Shaping a nanobody against a bacterial synthase

A loop histidine, able both to pack against side chains and to form hydrogen bonds, marked the site studied on bacterial 2-succinyl-6-hydroxy-2,4-cyclohexadiene-1-carboxylate synthase. The site also included helices rich in hydrophobic residues, several acidic side chains and an arginine. The binder was a 124-residue nanobody. All structures and binding changes were predicted by computer, and none was measured at the bench.

Target sequence: MVIDEGGAGVPILLLHGLMGSARTWDGQVEWLRAFGRVFTFDAAGHGRAALPELSTEAFVADLAAATARIGEPMVVIGHSMGGLHGWMFAAAYPERVRALVVEDMAPDFRGRTAQDWARMIEAWPQPFPDADAVLNFFGPVAGRYFLRAFTHGPDGYRLHGAVTTFRDISEEWGTRDFWAQWDAVRVPALLIEGEHTITPAGQMRRMAERPGTRHVVVPDAGHLVHDDQPAAYRAEVSRFLTEVLA

Starting nanobody: QVQLVESGGGLVQAGGSLRLSCAASGRTSRISAMGWFRQAPGKEREFVAAIYVYSGSTYYADSVKGRFTISRDNAKNTVYLQMNSLKPEDTAVYYCAASNSPFLFTDPEGFYYWGQGTQVTVSS

Predicted starting complex, target first:
């Protein structure tokens, strides 16, 4: 579901990561309004019904349909899964995208499996009875991230999608690569990598070999770069947007 | 950055016990998980156990479940691996590892900081 976050001018679309939500962008929306009209998006299976097919192409088609009414080429800013969806969207619908930001995502996760982390997530003590339980379990950065993403029901906080859905989404990433689709992107791009990225070593640097791509590594940041280092993230994205919207 | 130092390895008879320690120093405030991997001669490094720093939740490889216990001393920034009922196939170099991502895969590529390793040898 597309949410209009306000602002005016160039449409800016924010795409969350796996197990995230539109709310995981709350810390970024206000300053992004200086650059355009901001939209967020809840991916299928994230607080709403999952798709019958969990391929990356199915998610991109759902995104394309949900944003059809925007009507102008967008700046697309994606975190993790949202970064993959963003470049897949730019490759499949090049007339719909004018610039791209990818936060901590890479094209080739083959050789990795979601089974181990899916078992870890299944063991989470859900529902968490209150916000403090979430913060105490995950720590201050990841805890705030999950507080924004989780469903808050009468008995506490819980995942807003099925663990099996999240597992199956990431398992598809382990069966293929997305290099061809990245290489097909024709618009300026900014790659933001955390110093302690979860992406396979060297892949985001290699993505930067595509013409028109800037790559920055943010010190003291992990996978949640805009949460770990919000000031550095804002500075780099603002510099990029100033250039591409000039 | 983060420095990890293991200790407690050695030679032990089958059926015996050892306790490994891993002390973390440096910028440890962002560590989300710590764990242990091991590498036997001629084999790839494999996951043994991990603990989430904030929650204390623990995870084990099937091959060690019920025999090994991972724990953490919050005051000392130290993680322990209590290894009981040791078998000759537990012989390996044991490495302490740390990650600052909550989306941790249990393969070695999911960990950013590594110790130098400590040898554990289990004789029959």
């Amino acid at each position: 579901m597309v949410i209009d976050e306000g602002g005016a001018g160039v449409p800016i679309l924010l795409l969350h990561g796996l197990m995230g939500s539109a709310r995981t962008w709350d810390g970024q929306v206000e300053w992004l309004r200086a650059f355009g009209r901001v939209f967020t998006f809840d991916a299928a299976g994230h607080g709403r019904a999952a798709l019958p097919e969990l391929s990356t192409e199915a998610f991109v088609a759902d995104l394309a349909a949900a944003t059809a009414r925007i009507g102008e080429p967008m700046v697309v800013i994606g975190h993790s899964m949202g970064g993959l969806h963003g470049w897949m969207f730019a490759a499949a619908y090049p007339e719909r995208v004018r610039a791209l930001v990818v936060e901590d995502m890479a094209p080739d996760f083959r050789g990795r499996t979601a089974q181990d982390w899916a078992r870890m997530i299944e063991a989470w003590p859900q529902p968490f009875p209150d916000a403090d339980a979430v913060l105490n379990f995950f720590g201050p950065v990841a805890g705030r991230y999950f507080l924004r993403a989780f469903t808050h029901g009468p008995d506490g906080y819980r995942l807003h999608g099925a663990v099996t859905t999240f597992r199956d989404i990431s398992e598809e990433w382990g069966t293929r690569d997305f290099w061809a689709q990245w290489d097909a992107v024709r618009v300026p791009a900014l790659l933001i990598e955390g110093e302690h990225t979860i992406t396979p070593a060297g892949q985001m640097r290699r993505m930067a070999e595509r013409p028109g791509t800037r790559h920055v590594v943010v010190p003291d940041a992990g996978h949640l770069v805009h949460d770990d280092q919000p000031a550095a993230y804002r500075a780099e994205v603002s510099r990029f947007l100033t250039e591409v919207l000039a | 950055q983060v420095q990890l130092v293991e200790s407690g390895g050695g030679l032990v008879q089958a059926g015996g016990s050892l306790r490994l320690s891993c002390a973390a120093s440096g910028r440890t405030s962002r560590i989300s998980a710590m764990g242990w991997f091991r590498q036997a001669p001629g084999k790839e490094r494999e996951f043994v156990a991990a603990i989430y720093v904030y929650s204390g939740s623990t995870y084990y490889a099937d091959s060690v479940k019920g025999r090994f216990t991972i724990s953490r001393d919050n005051a000392k920034n130290t993680v322990y691996l209590q290894m009981n009922s040791l078998k000759p196939e537990d012989t390996a170099v044991y490495y302490c590892a740390a990650s600052n991502s909550p989306f941790l895969f249990t393969d070695p590529e999911g960990f950013y900081y590594w110790g130098q390793g400590t040898q554990v040898t289990v004789s029959s």

At the start, the binder's N100, Y112 and Y113 met that histidine, target H196. All three belonged to CDR3, the longest of the three binding loops. Each round introduced mutations into the best binder so far, called the template.

1. At first pass, N100R seemed to help predicted binding. The CDR3 asparagine had only rested against target H196. Arginine hydrogen-bonded to that histidine and also reached target A221, the backbone of D220, and the carboxylates of D220 and D228, forming salt bridges. Its greater reach probably helped, although this round could not separate length from charge. The variant became the template.

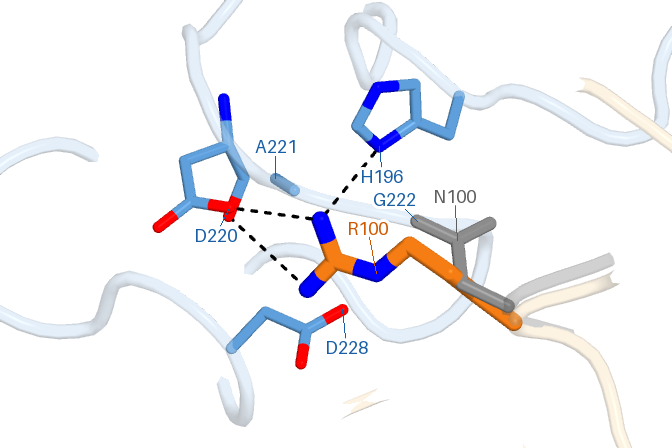
N100R beside target H196, D220 and D228, with the old side chain in gray, the new one in orange and target residues in blue. These views use one predicted model apiece and draw its polar contacts as dashes; the description keeps to bonds found in a majority of the models.

2. F103G/F105L yielded a binder predicted to grip the target less firmly than the template, and was dropped. In CDR3, F103 had nestled against target M19, F146 and H223, whereas glycine kept no stable contact. Leucine at 105 made closer contact with target M120. Removing a large ring from a mostly hydrophobic patch was the likelier cause, but neither mutation was tested alone.

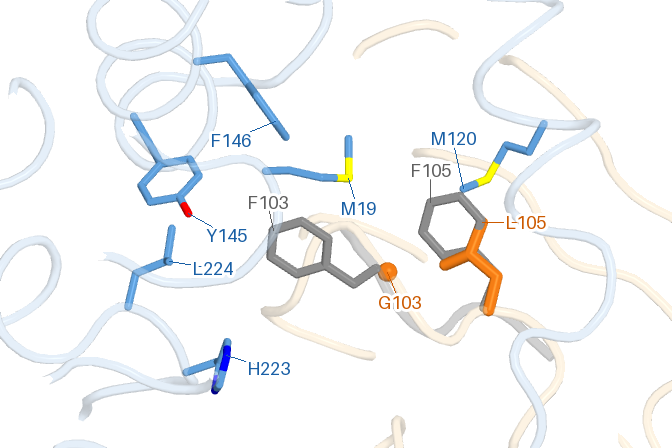
F103G/F105L with target M19, M120, F146 and H223.

3. Variant R30Y/S57E/Y59W/E109R showed a loss of predicted affinity, so the template stood. In CDR1, tyrosine at 30 traded a salt bridge with target D228 for contact with V141. In CDR3, arginine at 109 placed a positive charge beside target R112, where glutamate had formed a salt bridge. These electrostatic costs plausibly outweighed the new packing of CDR2 residues E57 and W59 against target F137 and A123, respectively.

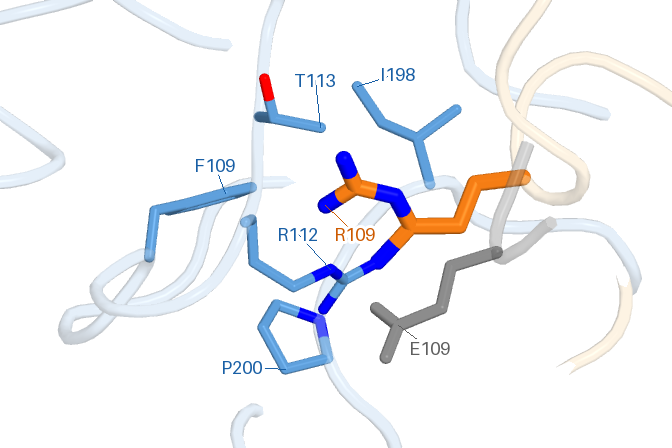
E109R with target R112, I198 and P200.

4. The predicted affinity conferred by F103W/D107G roughly equalled that of the template, which was retained. Tryptophan kept the contact with target F146 and exchanged M19 and H223 for W124 and L224. Glycine at CDR3 position 107 gave up a salt bridge with target R112. Either both mutations were tolerated or their effects cancelled.

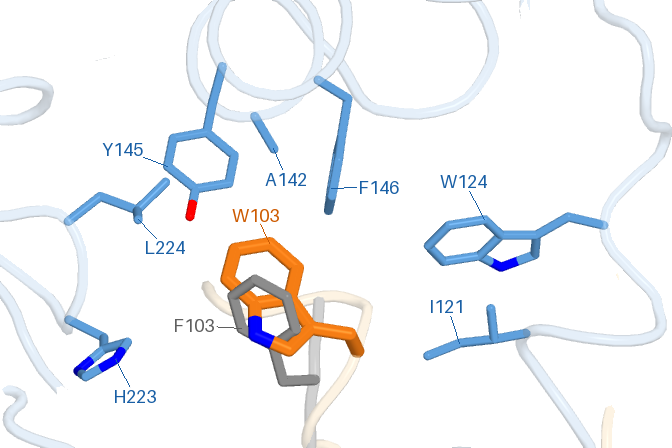
F103W among target W124, F146, H223 and L224.

5. G110V/Y112F appeared to help predicted binding greatly. Valine gave CDR3 a hydrophobic contact with target I198, where glycine had offered none. The binder's ring at 112, now without its hydroxyl, stayed against target H196 and shifted from E195 to T197. Nearby, binder L104 gained contact with target W117. Better nonpolar packing was a reasonable explanation, though the credit belonged to the pair. Both mutations entered the template.

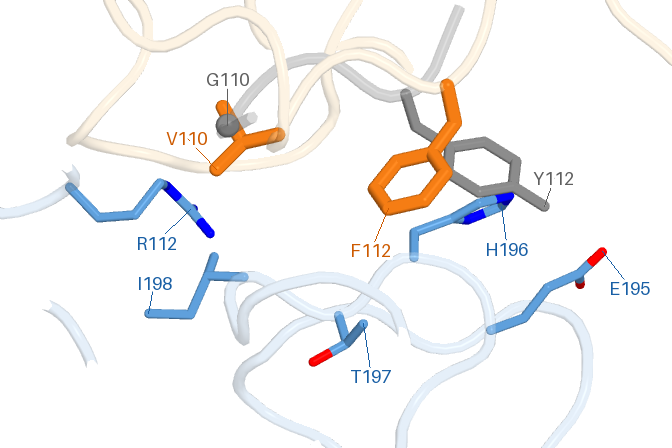
G110V/Y112F with target E195, H196, T197 and I198.

6. S57T/R100K/S101N/F112Y gave a binder expected to hold on about as firmly as the template, and was not adopted. Lysine kept the salt bridge with target D220 but lost arginine's other contacts. In possible compensation, the neighbouring N101 hydrogen-bonded to the target backbone at H196 and H223, and binder Y112 did so at T197. Threonine at 57, like serine, only grazed target F137.

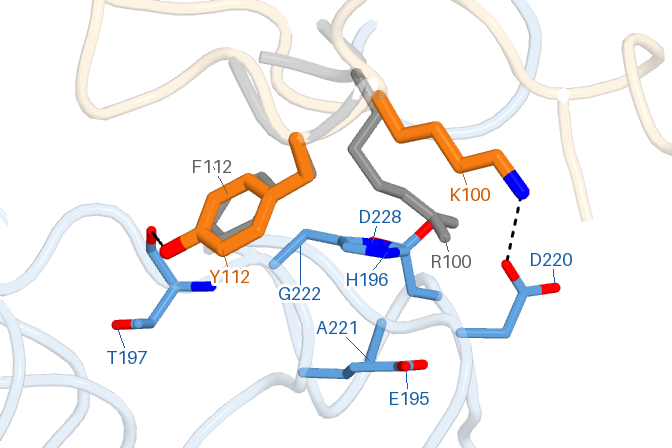
R100K/F112Y with target H196, T197, D220 and D228.

7. Variant R27L/S32Q/P102I/T106S brought a gain in predicted affinity. In CDR1, leucine at 27 gave up a salt bridge with target D220, while glutamine at 32 reached far enough to hydrogen-bond to the backbone of target F138. In CDR3, isoleucine at 102 added target F146 to the existing A142 contact, and serine at 106 exchanged packing against target M120 for a hydrogen bond to D116. The additions presumably outweighed the losses, and all four mutations were carried forward.

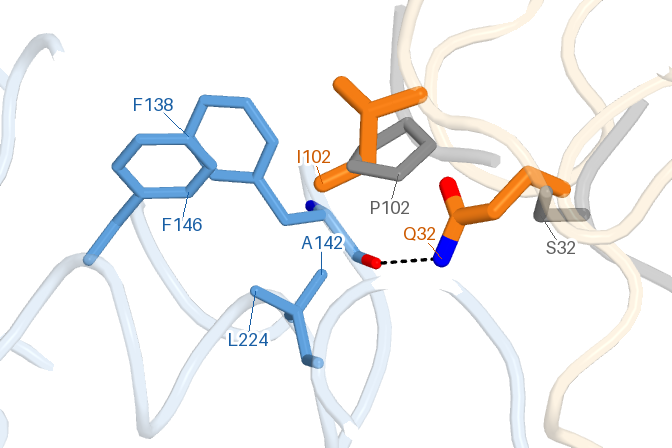
S32Q/P102I with target F138, A142 and F146.

8. The modelled affinity of R30H/Q32I/Y59L/E109W trailed far behind that of the template, which stayed in place. Histidine at 30 lost the salt bridge with target D228, and isoleucine at 32 could not hydrogen-bond to target F138. Tryptophan at 109 lay against target R112 and I198 but lacked glutamate's salt bridge and its bond to the A201 backbone. Leucine at 59 still met target M120. Packing apparently could not replace these polar links.

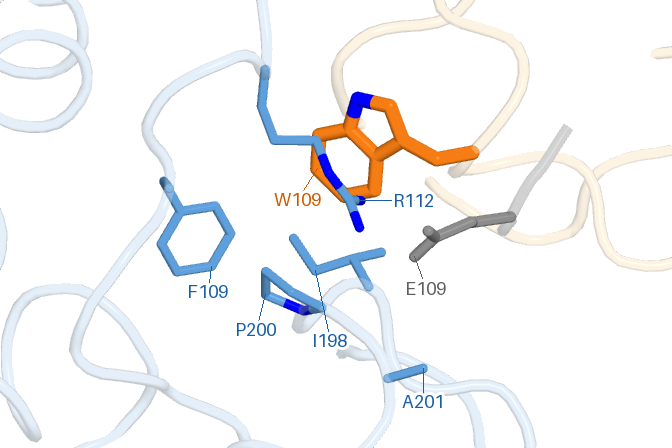
E109W with target R112, I198 and A201.

9. I102L/F103Y/S106I/F112V seemed to hurt predicted binding severely, and was discarded. Leucine at 102 kept target F146 but swapped A142 for F138. In the template, F103 now lay among target M19, W117, M120, I121 and W124, and tyrosine lost M120 and W124. Isoleucine at 106 forfeited the hydrogen bond to target D116, and valine at 112 lost target T197. A hydroxyl may have suited the hydrophobic pocket poorly, but any of the four mutations could have contributed.

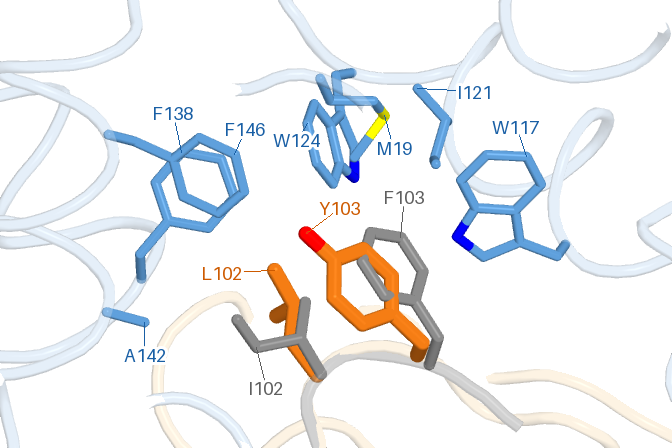
I102L/F103Y among target M19, W117, W124, F138 and F146.

10. Y54S produced a binder with a weaker predicted grip than the template, and was not kept. The CDR2 tyrosine had lain across target F138, G139 and P140, whereas serine merely brushed the stretch from N136 to G139. This single mutation isolated the position and suggested that the broad ring supplied useful packing.

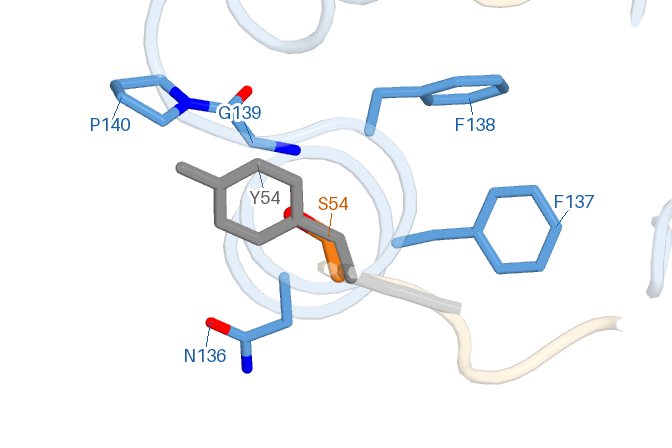
Y54S beside target N136 through P140.

11. Variant Y52M/R100Q came out near parity in predicted affinity, leaving the template unchanged. Methionine in CDR2 preserved the contact with target M120. Glutamine still touched target H196 but lost arginine's hydrogen bonds and its salt bridges with D220 and D228. New packing elsewhere, including binder F103 against target F146, may have compensated, or those bridges mattered little in this template.

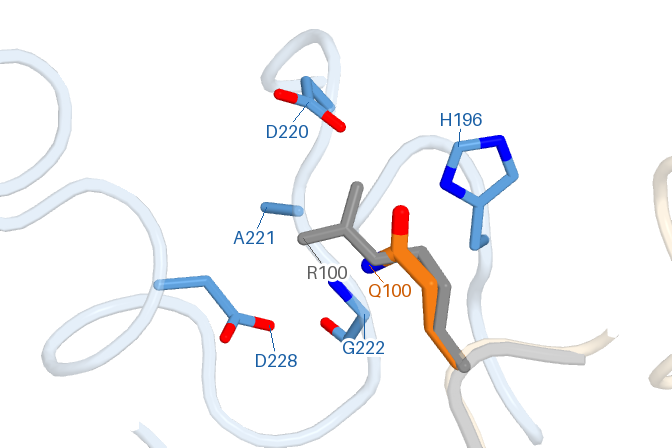
R100Q with target H196, D220 and D228.

12. The computed affinity of Y52H/Y54S/F105Y/E109S fell far below that of the template, and the set was dropped. H52 and S54 in CDR2 found hydrogen bonds to the target backbone at F137 and N136, but abandoned the tyrosines' packing against M120 and F138 through P140. Tyrosine at 105 lost target D116, and serine at 109 reduced the salt bridge with target R112 to a hydrogen bond. Y54S had been costly alone, and the other mutations probably deepened the loss.

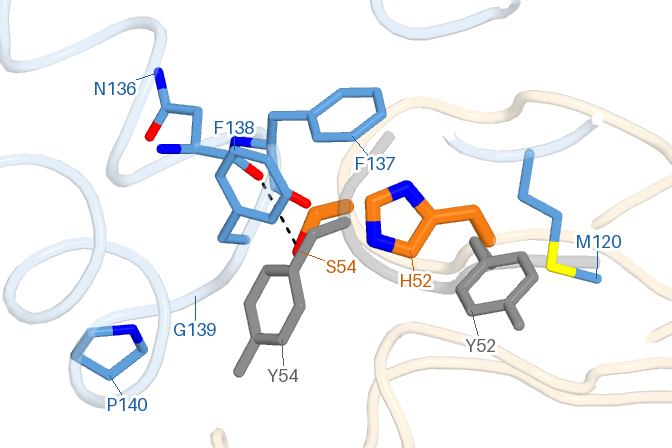
Y52H/Y54S with target M120, N136, F137 and P140.

13. S29T looked essentially neutral for predicted binding. Serine and threonine at this CDR1 position both rested against target P140, so the extra methyl group found no new partner. The template kept its serine.

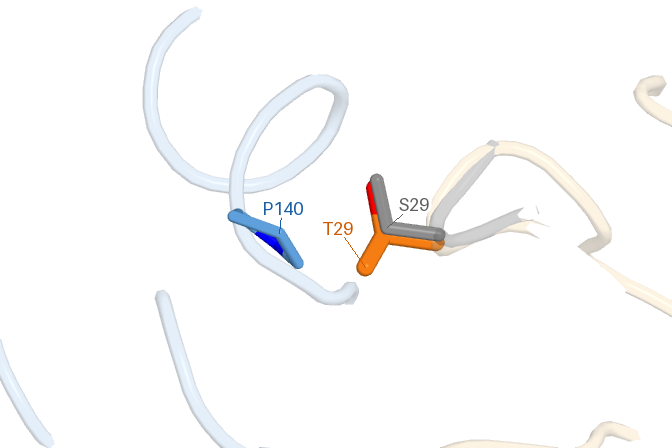
S29T beside target P140.

14. Q32V/E109V yielded a binder predicted to grip far less firmly than the template, and was set aside. Valine at 32 lost the hydrogen bond to the backbone of target F138. Valine at 109 still touched target R112, but without the salt bridge or the bond to A201. As in round 8, nonpolar side chains seemed poor substitutes at these two positions, though their separate costs remained unknown.

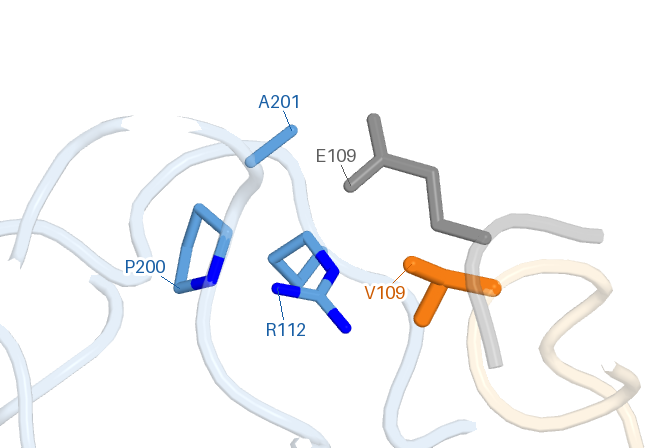
E109V with target R112, P200 and A201.

15. Variant Y54L/R100Q/S101N/F112Y registered a loss in predicted affinity, and the template stood. Leucine at 54 made only glancing contact, and glutamine at 100 lost the salt bridges with target D220 and D228. Binder N101 and Y112 again bonded to the target backbone. The last three mutations had all appeared in neutral variants, which pointed tentatively to the missing ring at 54.

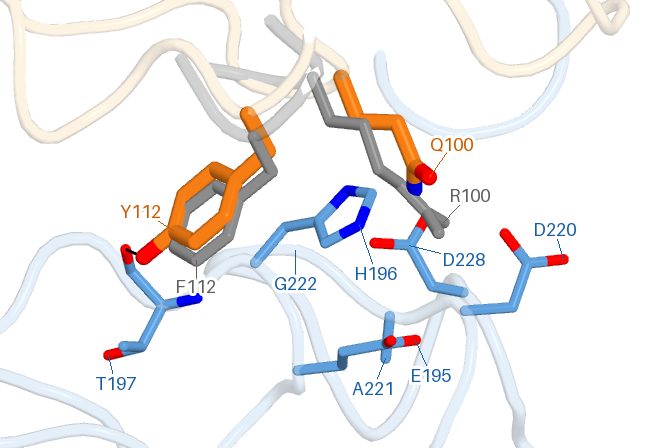
R100Q/F112Y with target H196, T197, D220 and D228.

16. The affinity predicted for S29V about matched that of the template, which was retained. Valine met target P140 just as serine and threonine had, suggesting that this contact did not need a hydroxyl.

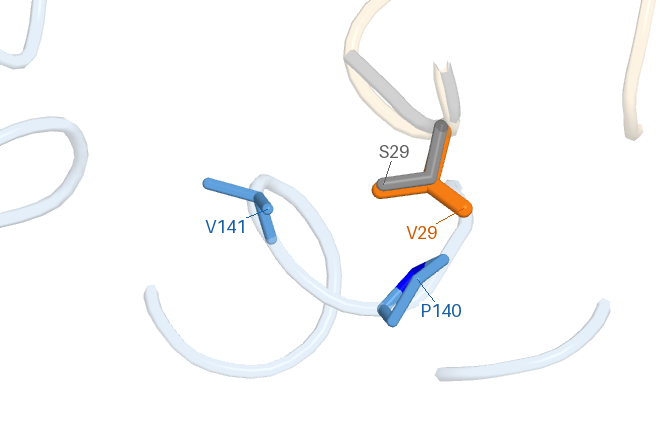
S29V beside target P140 and V141.

The best design overall was the template from round 7, carrying R27L/S32Q/N100R/P102I/T106S/G110V/Y112F. Its predicted binding was far better than that of the starting nanobody, and its interface was modelled with confidence.

Final nanobody: QVQLVESGGGLVQAGGSLRLSCAASGLTSRIQAMGWFRQAPGKEREFVAAIYVYSGSTYYADSVKGRFTISRDNAKNTVYLQMNSLKPEDTAVYYCAASRSIFLFSDPEVFFYWGQGTQVTVSS

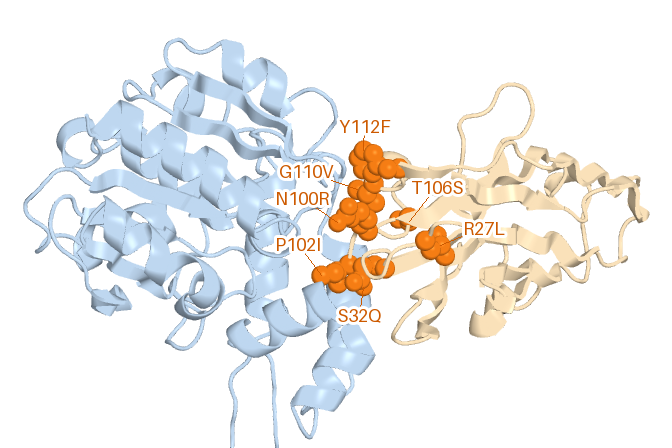
The whole final complex, with the target in pale blue, the binder in pale orange and side chains that differ from the start as orange spheres.

Taken together, the predictions favored a hydrophobic CDR3 surface. Binder F103 sat among target M19, W117, M120, I121 and W124, and tryptophan there appeared in a neutral variant. Aliphatic side chains at binder 102 and 110 met target F146 and I198, while phenylalanine at 112 lay against target H196, although each arrived with other mutations. In CDR2, tyrosine at 54 was preferred over target F138 through P140.

Around this packing, the favored design placed matching polar groups: glutamate at 109 for target R112, arginine at 30 for target D228, glutamine at 32 for the target's F138 backbone, and serine at 106 for target D116. Arginine outperformed asparagine at binder 100, though lysine and glutamine were tolerated in combinations, and position 29 accepted each small side chain tried. The predictions argued against removing the rings at binder 54 or 103, placing a positive charge opposite target R112, and making binder 32 and 109 both nonpolar.